# Mutating a nanobody against 6-carboxy-5,6,7,8-tetrahydropterin synthase

The target was 6-carboxy-5,6,7,8-tetrahydropterin synthase from an Armatimonadota bacterium: MYEIAIEDTFDAAHCLRDYEGSCSNLHGHTYRVRAAFRFRSLADSGLAFDFKKAKDLLKSILDHLDHKYINELSEFSIQNPSAENIARHIFDRIKDQVEQVYSVSVWETPTSCATYFEED

The starting nanobody, numbered sequentially along its chain, was: QVQLVESGGGLVQPGGSLRLSCAASGSTDSIISIGWYRQAPGEQRESVASMPFDVLPKYADSVKGRFTISRDNAKNTVALQMNSLKPEDTAVYYCHAFAVLDRKEYHYWGQGTQVTVSS

Backbone model:
Amino acid sequence: MYEIAIEDTFDAAHCLRDYEGSCSNLHGHTYRVRAAFRFRSLADSGLAFDFKKAKDLLKSILDHLDHKYINELSEFSIQNPSAENIARHIFDRIKDQVEQVYSVSVWETPTSCATYFEED
Amino acid sequence: QVQLVESGGGLVQPGGSLRLSCAASGSTDSIISIGWYRQAPGEQRESVASMPFDVLPKYADSVKGRFTISRDNAKNTVALQMNSLKPEDTAVYYCHAFAVLDRKEYHYWGQGTQVTVSS
Repeated sequence: MYEIAIEDTFDAAHCLRDYEGSCSNLHGHTYRVRAAFRFRSLADSGLAFDFKKAKDLLKSILDHLDHKYINELSEFSIQNPSAENIARHIFDRIKDQVEQVYSVSVWETPTSCATYFEED
Repeated sequence: QVQLVESGGGLVQPGGSLRLSCAASGSTDSIISIGWYRQAPGEQRESVASMPFDVLPKYADSVKGRFTISRDNAKNTVALQMNSLKPEDTAVYYCHAFAVLDRKEYHYWGQGTQVTVSS
């Protein structure tokens, strides 16, 4: 079993609806994102997956979120744009194109991370 | 832009085989995943098989063990080998490419090729 991971960042604003605390007010983050992929075998090239193509895919997904007020996006019109829900959203977008995605981790701060993953 | 051209459809008896081919041209370096969809009359278009670049293919449960997607060493042609065909495999089969270019996502479709499995 092989795992490869890539990272990127995006900047966005959000608030948590119906939440008690400072996060209920509009605020921004530089989000750090890691996507990890798992493979049982390598291609004939000796590679599991092209890092450039993986980075291009992640970047296109993050570009949809970057410099946005995330609460206004349709996918967050009902659910709060928490780090957990953002992680799952990114995971699902990757999963649609590359089934081998294993996890997506999202940092709102350098020390706070939420990860969404599927073992199958 | 990416252009996709399918070939290989036709009429076959149950239990028979067909091989579909899809040639991709244009901005093919931008392709993240390429594969096959099908649409039966009155149904939604569904994924059959897909192949991210240099990665093991994904198959719909209904075709696992019977269909095999493969890619030519030139990396611009994708084939679908369909074995043990059943009447429920009757559909128009479309080649599909998902691509990312200049941070934007694109979906490209071929014209479709008819596969008919007649009992």

All structures and binding effects described here were inferred by computation, not observed in experiments.

Round 1. P57L replaced a proline in the binder's CDR2 that had no stable contact with the target. The variant was predicted to perform far better than the starting design and became the parent. The leucine rested against target Ala43, and its backbone hydrogen-bonded to target Gln100. Binder Phe53 also gained target Phe37 and Leu57 as partners, and binder Ile32 reached that same leucine. Removing the proline ring frees a backbone NH and relaxes the chain, which may have let the whole loop settle.

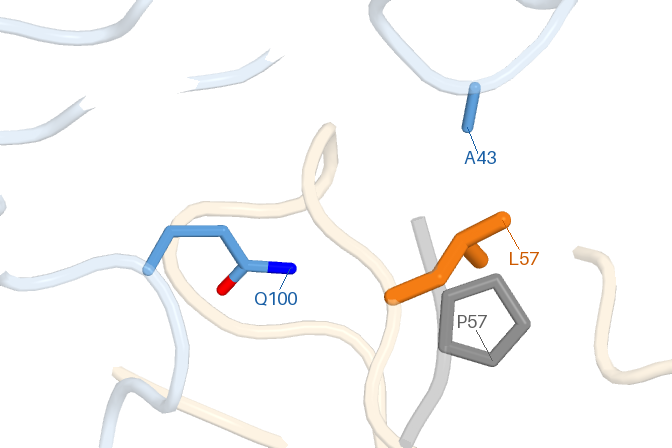
P57L beside target Ala43 and Gln100, with the old side chain gray, the new one orange and target residues blue. Each close-up shows one of several predicted models, with close polar atoms joined by dashes; the discussion ignores those that don't recur across predictions.

Round 2. E105S shortened a CDR3 glutamate that hydrogen-bonded to Ser60 on a target helix. The prediction placed it far below the parent. No reliable binding pose emerged, so new contacts could not be read. Serine may have been too short to reach the helix.

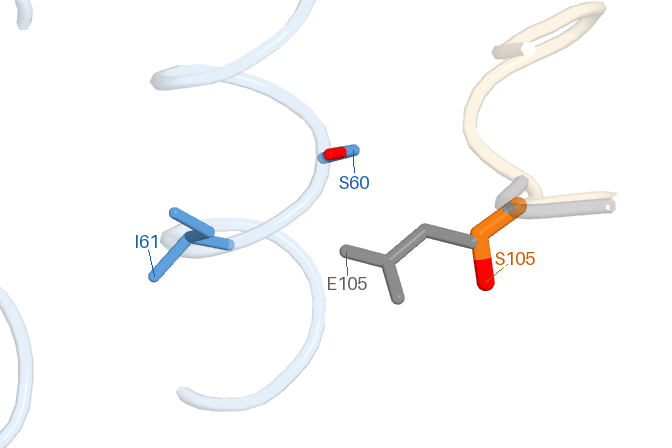
E105S overlaid on the parent's pose, near target Ser60 and Ile61.

Round 3. E105D trimmed the same partner of target Ser60 by one carbon, keeping its charge. The computed verdict was essentially no change, and the parent stayed. Aspartate still hydrogen-bonded to that serine, suggesting that some shortening was tolerable while the bond survived.

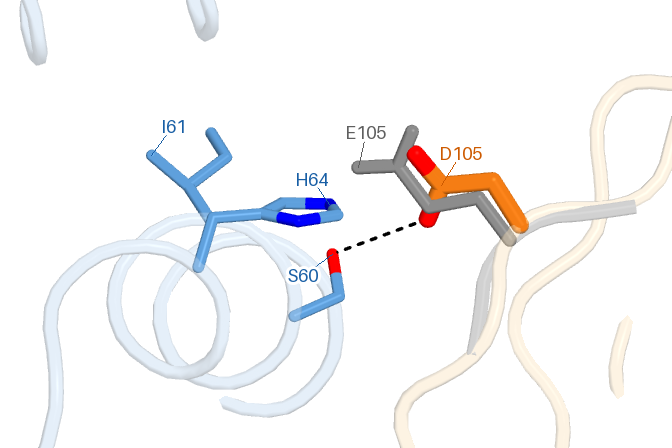
E105D with target Ser60, Ile61 and His64.

Round 4. F53S and F98G removed two aromatic rings from the binder. Phe53 in CDR2 had nestled among target Phe37, Phe49, Lys53, Ala54, Leu57 and Val98, while Phe98 in CDR3 lay against target Leu57 and Gln97. Predicted affinity turned out far lower. The binder shifted, its new serine hydrogen-bonding to the backbone of target Ala48 and its glycine only grazing target Gln97. Lost hydrophobic burial was the likely cost, though neither mutation's share could be isolated.

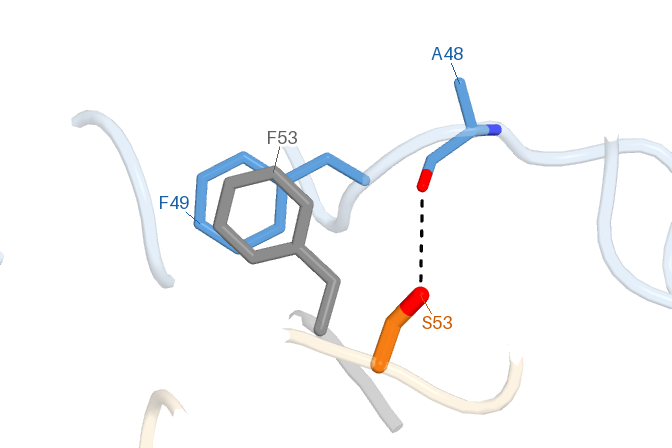
F53S near target Ala48 and Phe49, with the parent overlaid on the new pose.

Round 5. F53M exchanged only the ring in that largely hydrophobic target pocket, substituting a flexible nonpolar chain. The variant was predicted to perform far worse than the parent. It could not be placed on the target with confidence, hinting that hydrophobicity alone was insufficient here.

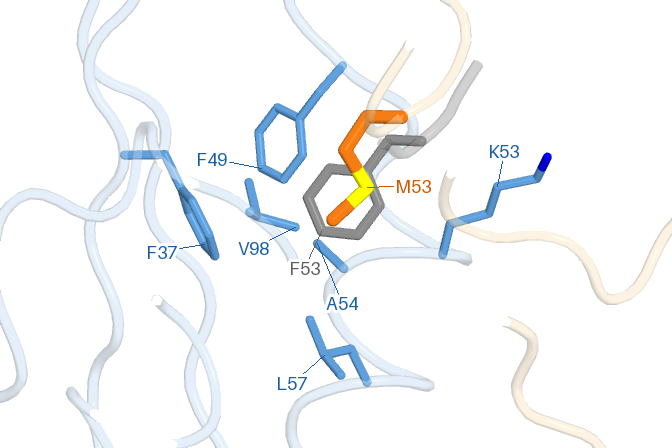
F53M among target Phe37, Phe49, Lys53, Ala54, Leu57 and Val98.

Round 6. F53L put a branched aliphatic side chain in place of the same pocket-filling ring. Modelling ranked it far below the parent. Leucine kept contact with target Phe49, Lys53, Ala54 and Val98 but missed target Phe37 and Leu57. The pocket apparently needed the reach and flat face of phenylalanine.

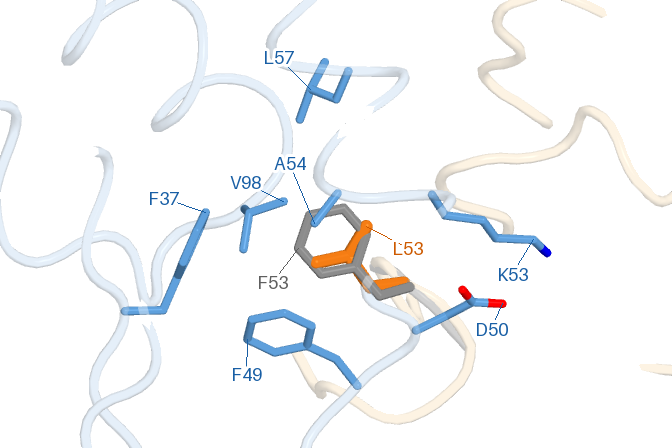
F53L among target Phe37, Phe49, Lys53, Ala54, Leu57 and Val98.

Round 7. M51E and F53T changed binder Met51, which only brushed target Ala43, along with the ring in the pocket. The verdict for predicted binding was severe impairment. No dependable pose was found. Losing the ring could have sufficed, given the earlier rounds, so the effect of the added charge remained unknown.

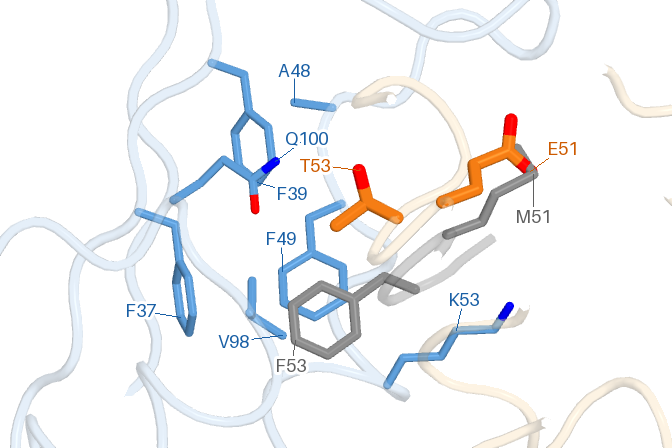
M51E and F53T with target residues including Phe37, Phe39, Phe49 and Val98.

Round 8. S33L enlarged a CDR1 serine that made only glancing contact with target Gln97. Computed affinity fell sharply. The complex had no trustworthy pose, and the contacts did not explain the loss. Leucine may simply have lacked room.

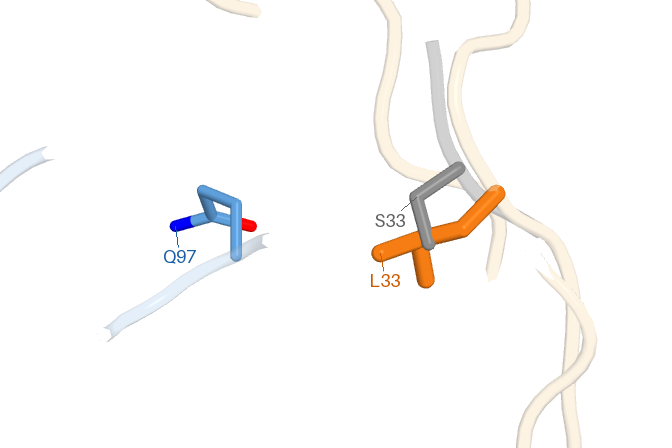
S33L beside target Gln97.

Round 9. K58T replaced a CDR2 lysine that leaned on target Glu99. The variant was predicted to perform better and became the parent, carrying P57L with it. Threonine preserved that contact and added a hydrogen bond to target Gln100. A short polar side chain seemed to suit this target loop better than a long, mobile cation, even beside a glutamate.

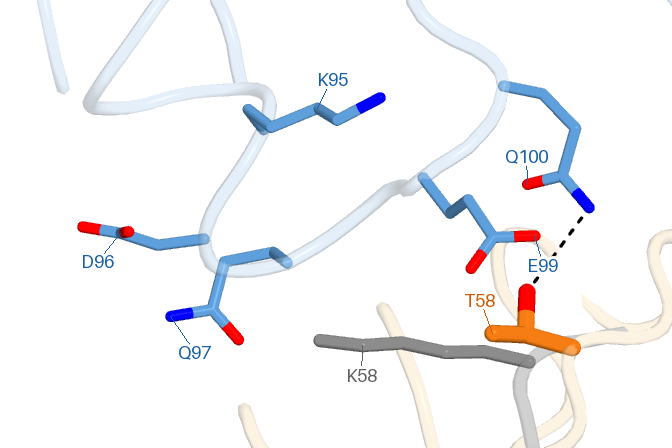
K58T with target residues including Gln97, Glu99 and Gln100.

Round 10. I31W and D54G altered CDR1 and CDR2 together. Binder Ile31 had hydrogen-bonded through its backbone to target Lys53, while binder Asp54 formed a salt bridge with that lysine but sat near the like-charged target Asp50. The calculation put the pair far below the parent. Tryptophan kept the backbone bond, and glycine made no lasting contact. The pose moved, pulling binder Phe53 off target Phe37 and Phe49, which probably outweighed the contacts gained in CDR1.

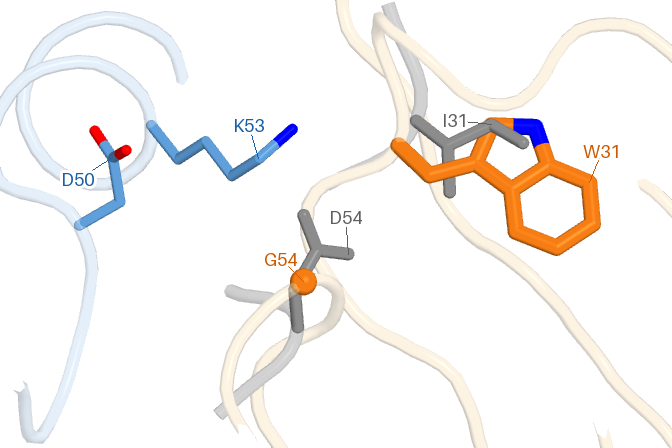
I31W and D54G with target Asp50 and Lys53.

Round 11. D54G and E105Q removed two binder acids, the aspartate near target Asp50 and Lys53 and the glutamate bonded to target Ser60. The computed verdict was improvement, and both mutations passed into the parent. Glutamine kept the hydrogen bond and also packed against that serine, while glycine again had no steady partner. Binder Asp29 regained a backbone hydrogen bond to target Lys53, although binder Ile32 left target Leu57. Less charge repulsion or a closer fit against the helix could each have helped. The result also cast suspicion on tryptophan in the previous round.

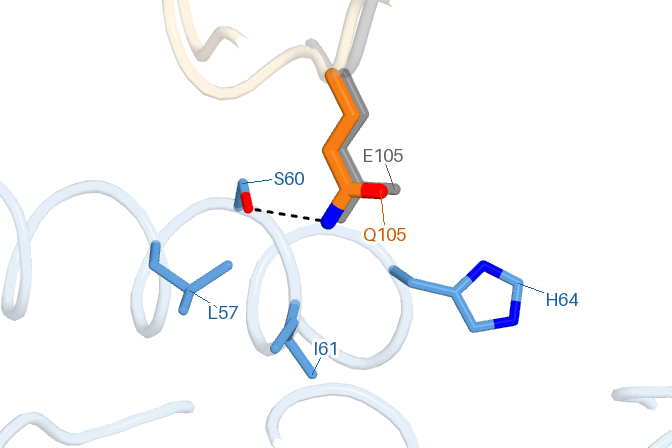
E105Q with target Leu57, Ser60, Ile61 and His64.

Round 12. I31P put proline where the binder's backbone bonded to target Lys53. Predicted affinity came out lower than the parent's. That bond survived, but the one from binder Asp29 to the same lysine disappeared, perhaps because proline constrained the shape of CDR1.

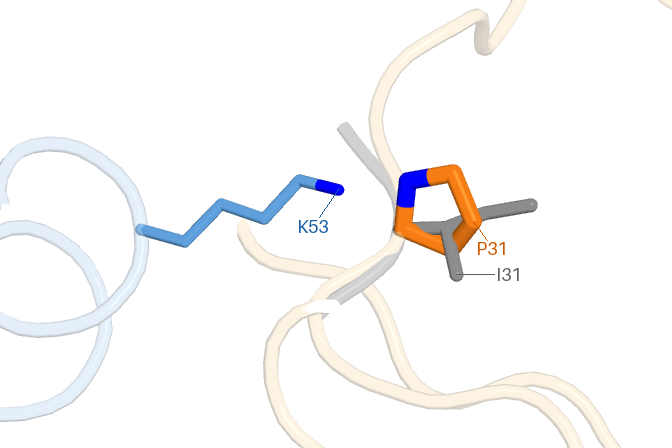
I31P beside target Lys53.

Round 13. I31R gave the same backbone partner of target Lys53 a positive side chain. The variant was expected to perform far worse than the parent. No convincing pose emerged. Repulsion from the lysine was plausible, but the setbacks with proline and the tryptophan pair suggested more broadly that isoleucine helped shape the loop.

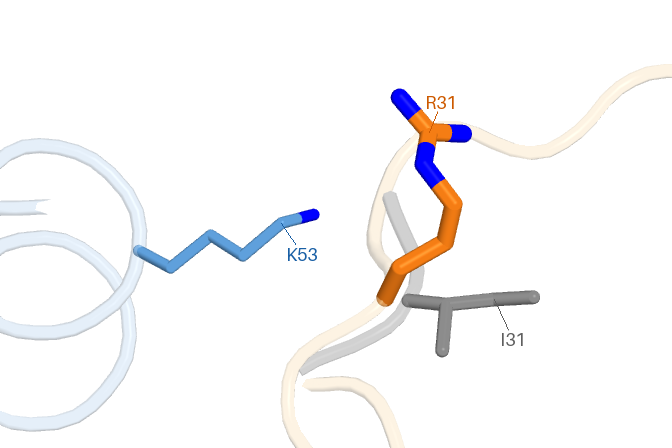
I31R overlaid on the parent's pose, beside target Lys53.

Round 14. F53E and V55Y changed the pocket-filling ring and binder Val55, which touched target Leu42 and Leu47 and paired backbone to backbone with target Ala43. The prediction placed the variant far below the parent. Glutamate retained only target Phe49 and Lys53, tyrosine lay on target Ala43, and binder Leu57 lost its hold on target Ala43 and Gln100. A charge in a nonpolar pocket was probably costly, and tyrosine may have displaced the leucine.

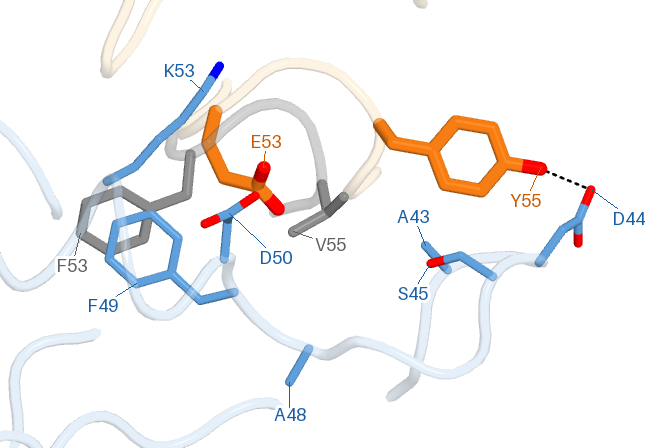
F53E and V55Y with target residues including Ala43, Phe49 and Lys53.

Round 15. H107V replaced a CDR3 histidine that scarcely reached target Gln97. The verdict for modelled binding was little change, and the mutation was not kept. Valine made no persistent target contact, though binder Ile32 recovered its contact with target Leu57. The position appeared peripheral.

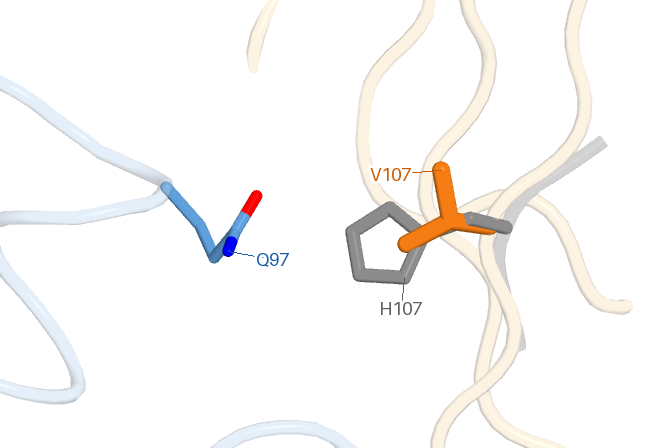
H107V beside target Gln97.

Round 16. L57E put a charge in place of the binder leucine that touched target Ala43 and bonded through its backbone to target Gln100. Predicted affinity turned out far lower. Glutamate held neither contact, binder Pro52 left target Val98, and binder Phe53 lost target Phe37 and Phe49. Since glutamate also has a backbone NH, the gain from P57L probably depended on leucine's nonpolar side chain and not merely on removing proline.

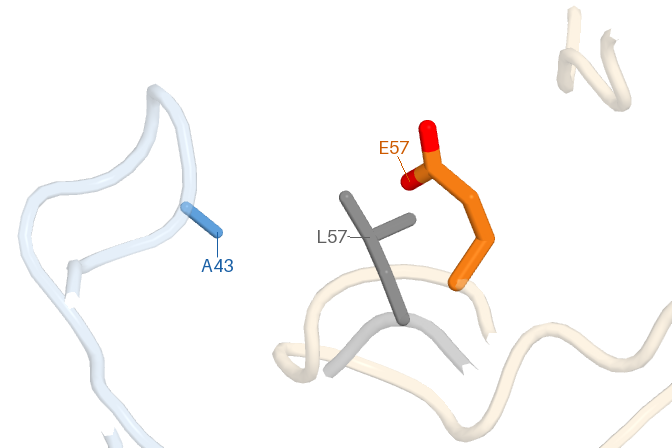
L57E beside target Ala43.

The best design came from round 11 and carried D54G, P57L, K58T and E105Q. It had a confidently modelled interface and was predicted to bind far better than the start: QVQLVESGGGLVQPGGSLRLSCAASGSTDSIISIGWYRQAPGEQRESVASMPFGVLLTYADSVKGRFTISRDNAKNTVALQMNSLKPEDTAVYYCHAFAVLDRKQYHYWGQGTQVTVSS

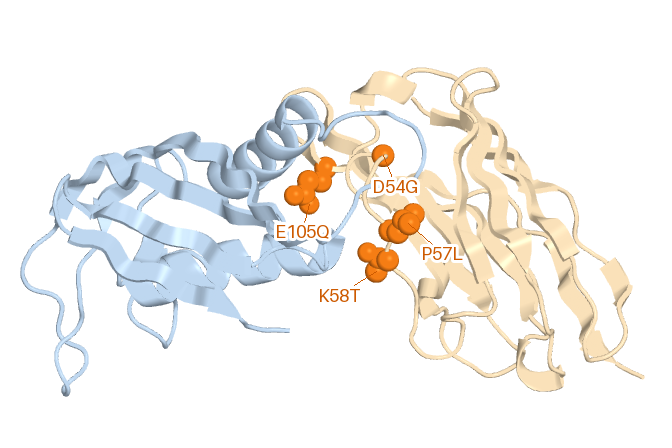
The final complex, with the target pale blue, the binder pale orange and side chains that differ from the start as orange spheres.

The predictions favored an interface built around CDR2. Binder position 53 needed phenylalanine to fill the pocket lined by target Phe37, Phe49, Leu57 and Val98. Along the target loops, the preferred binder residues were a nonpolar leucine at 57, against target Ala43, and a short polar threonine at 58, bonded to target Gln100. In CDR3, position 105 called for a polar side chain long enough to reach target Ser60. It needed no charge, and glutamine did well when paired with glycine at 54. Binder Val55 and Phe98 supplied further packing, though neither was tested alone.

The predictions argued against replacing binder Phe53, even with leucine or methionine, and against glutamate at binder position 57 or serine at 105. In CDR1, they favored keeping isoleucine at 31 and avoiding bulk at 33.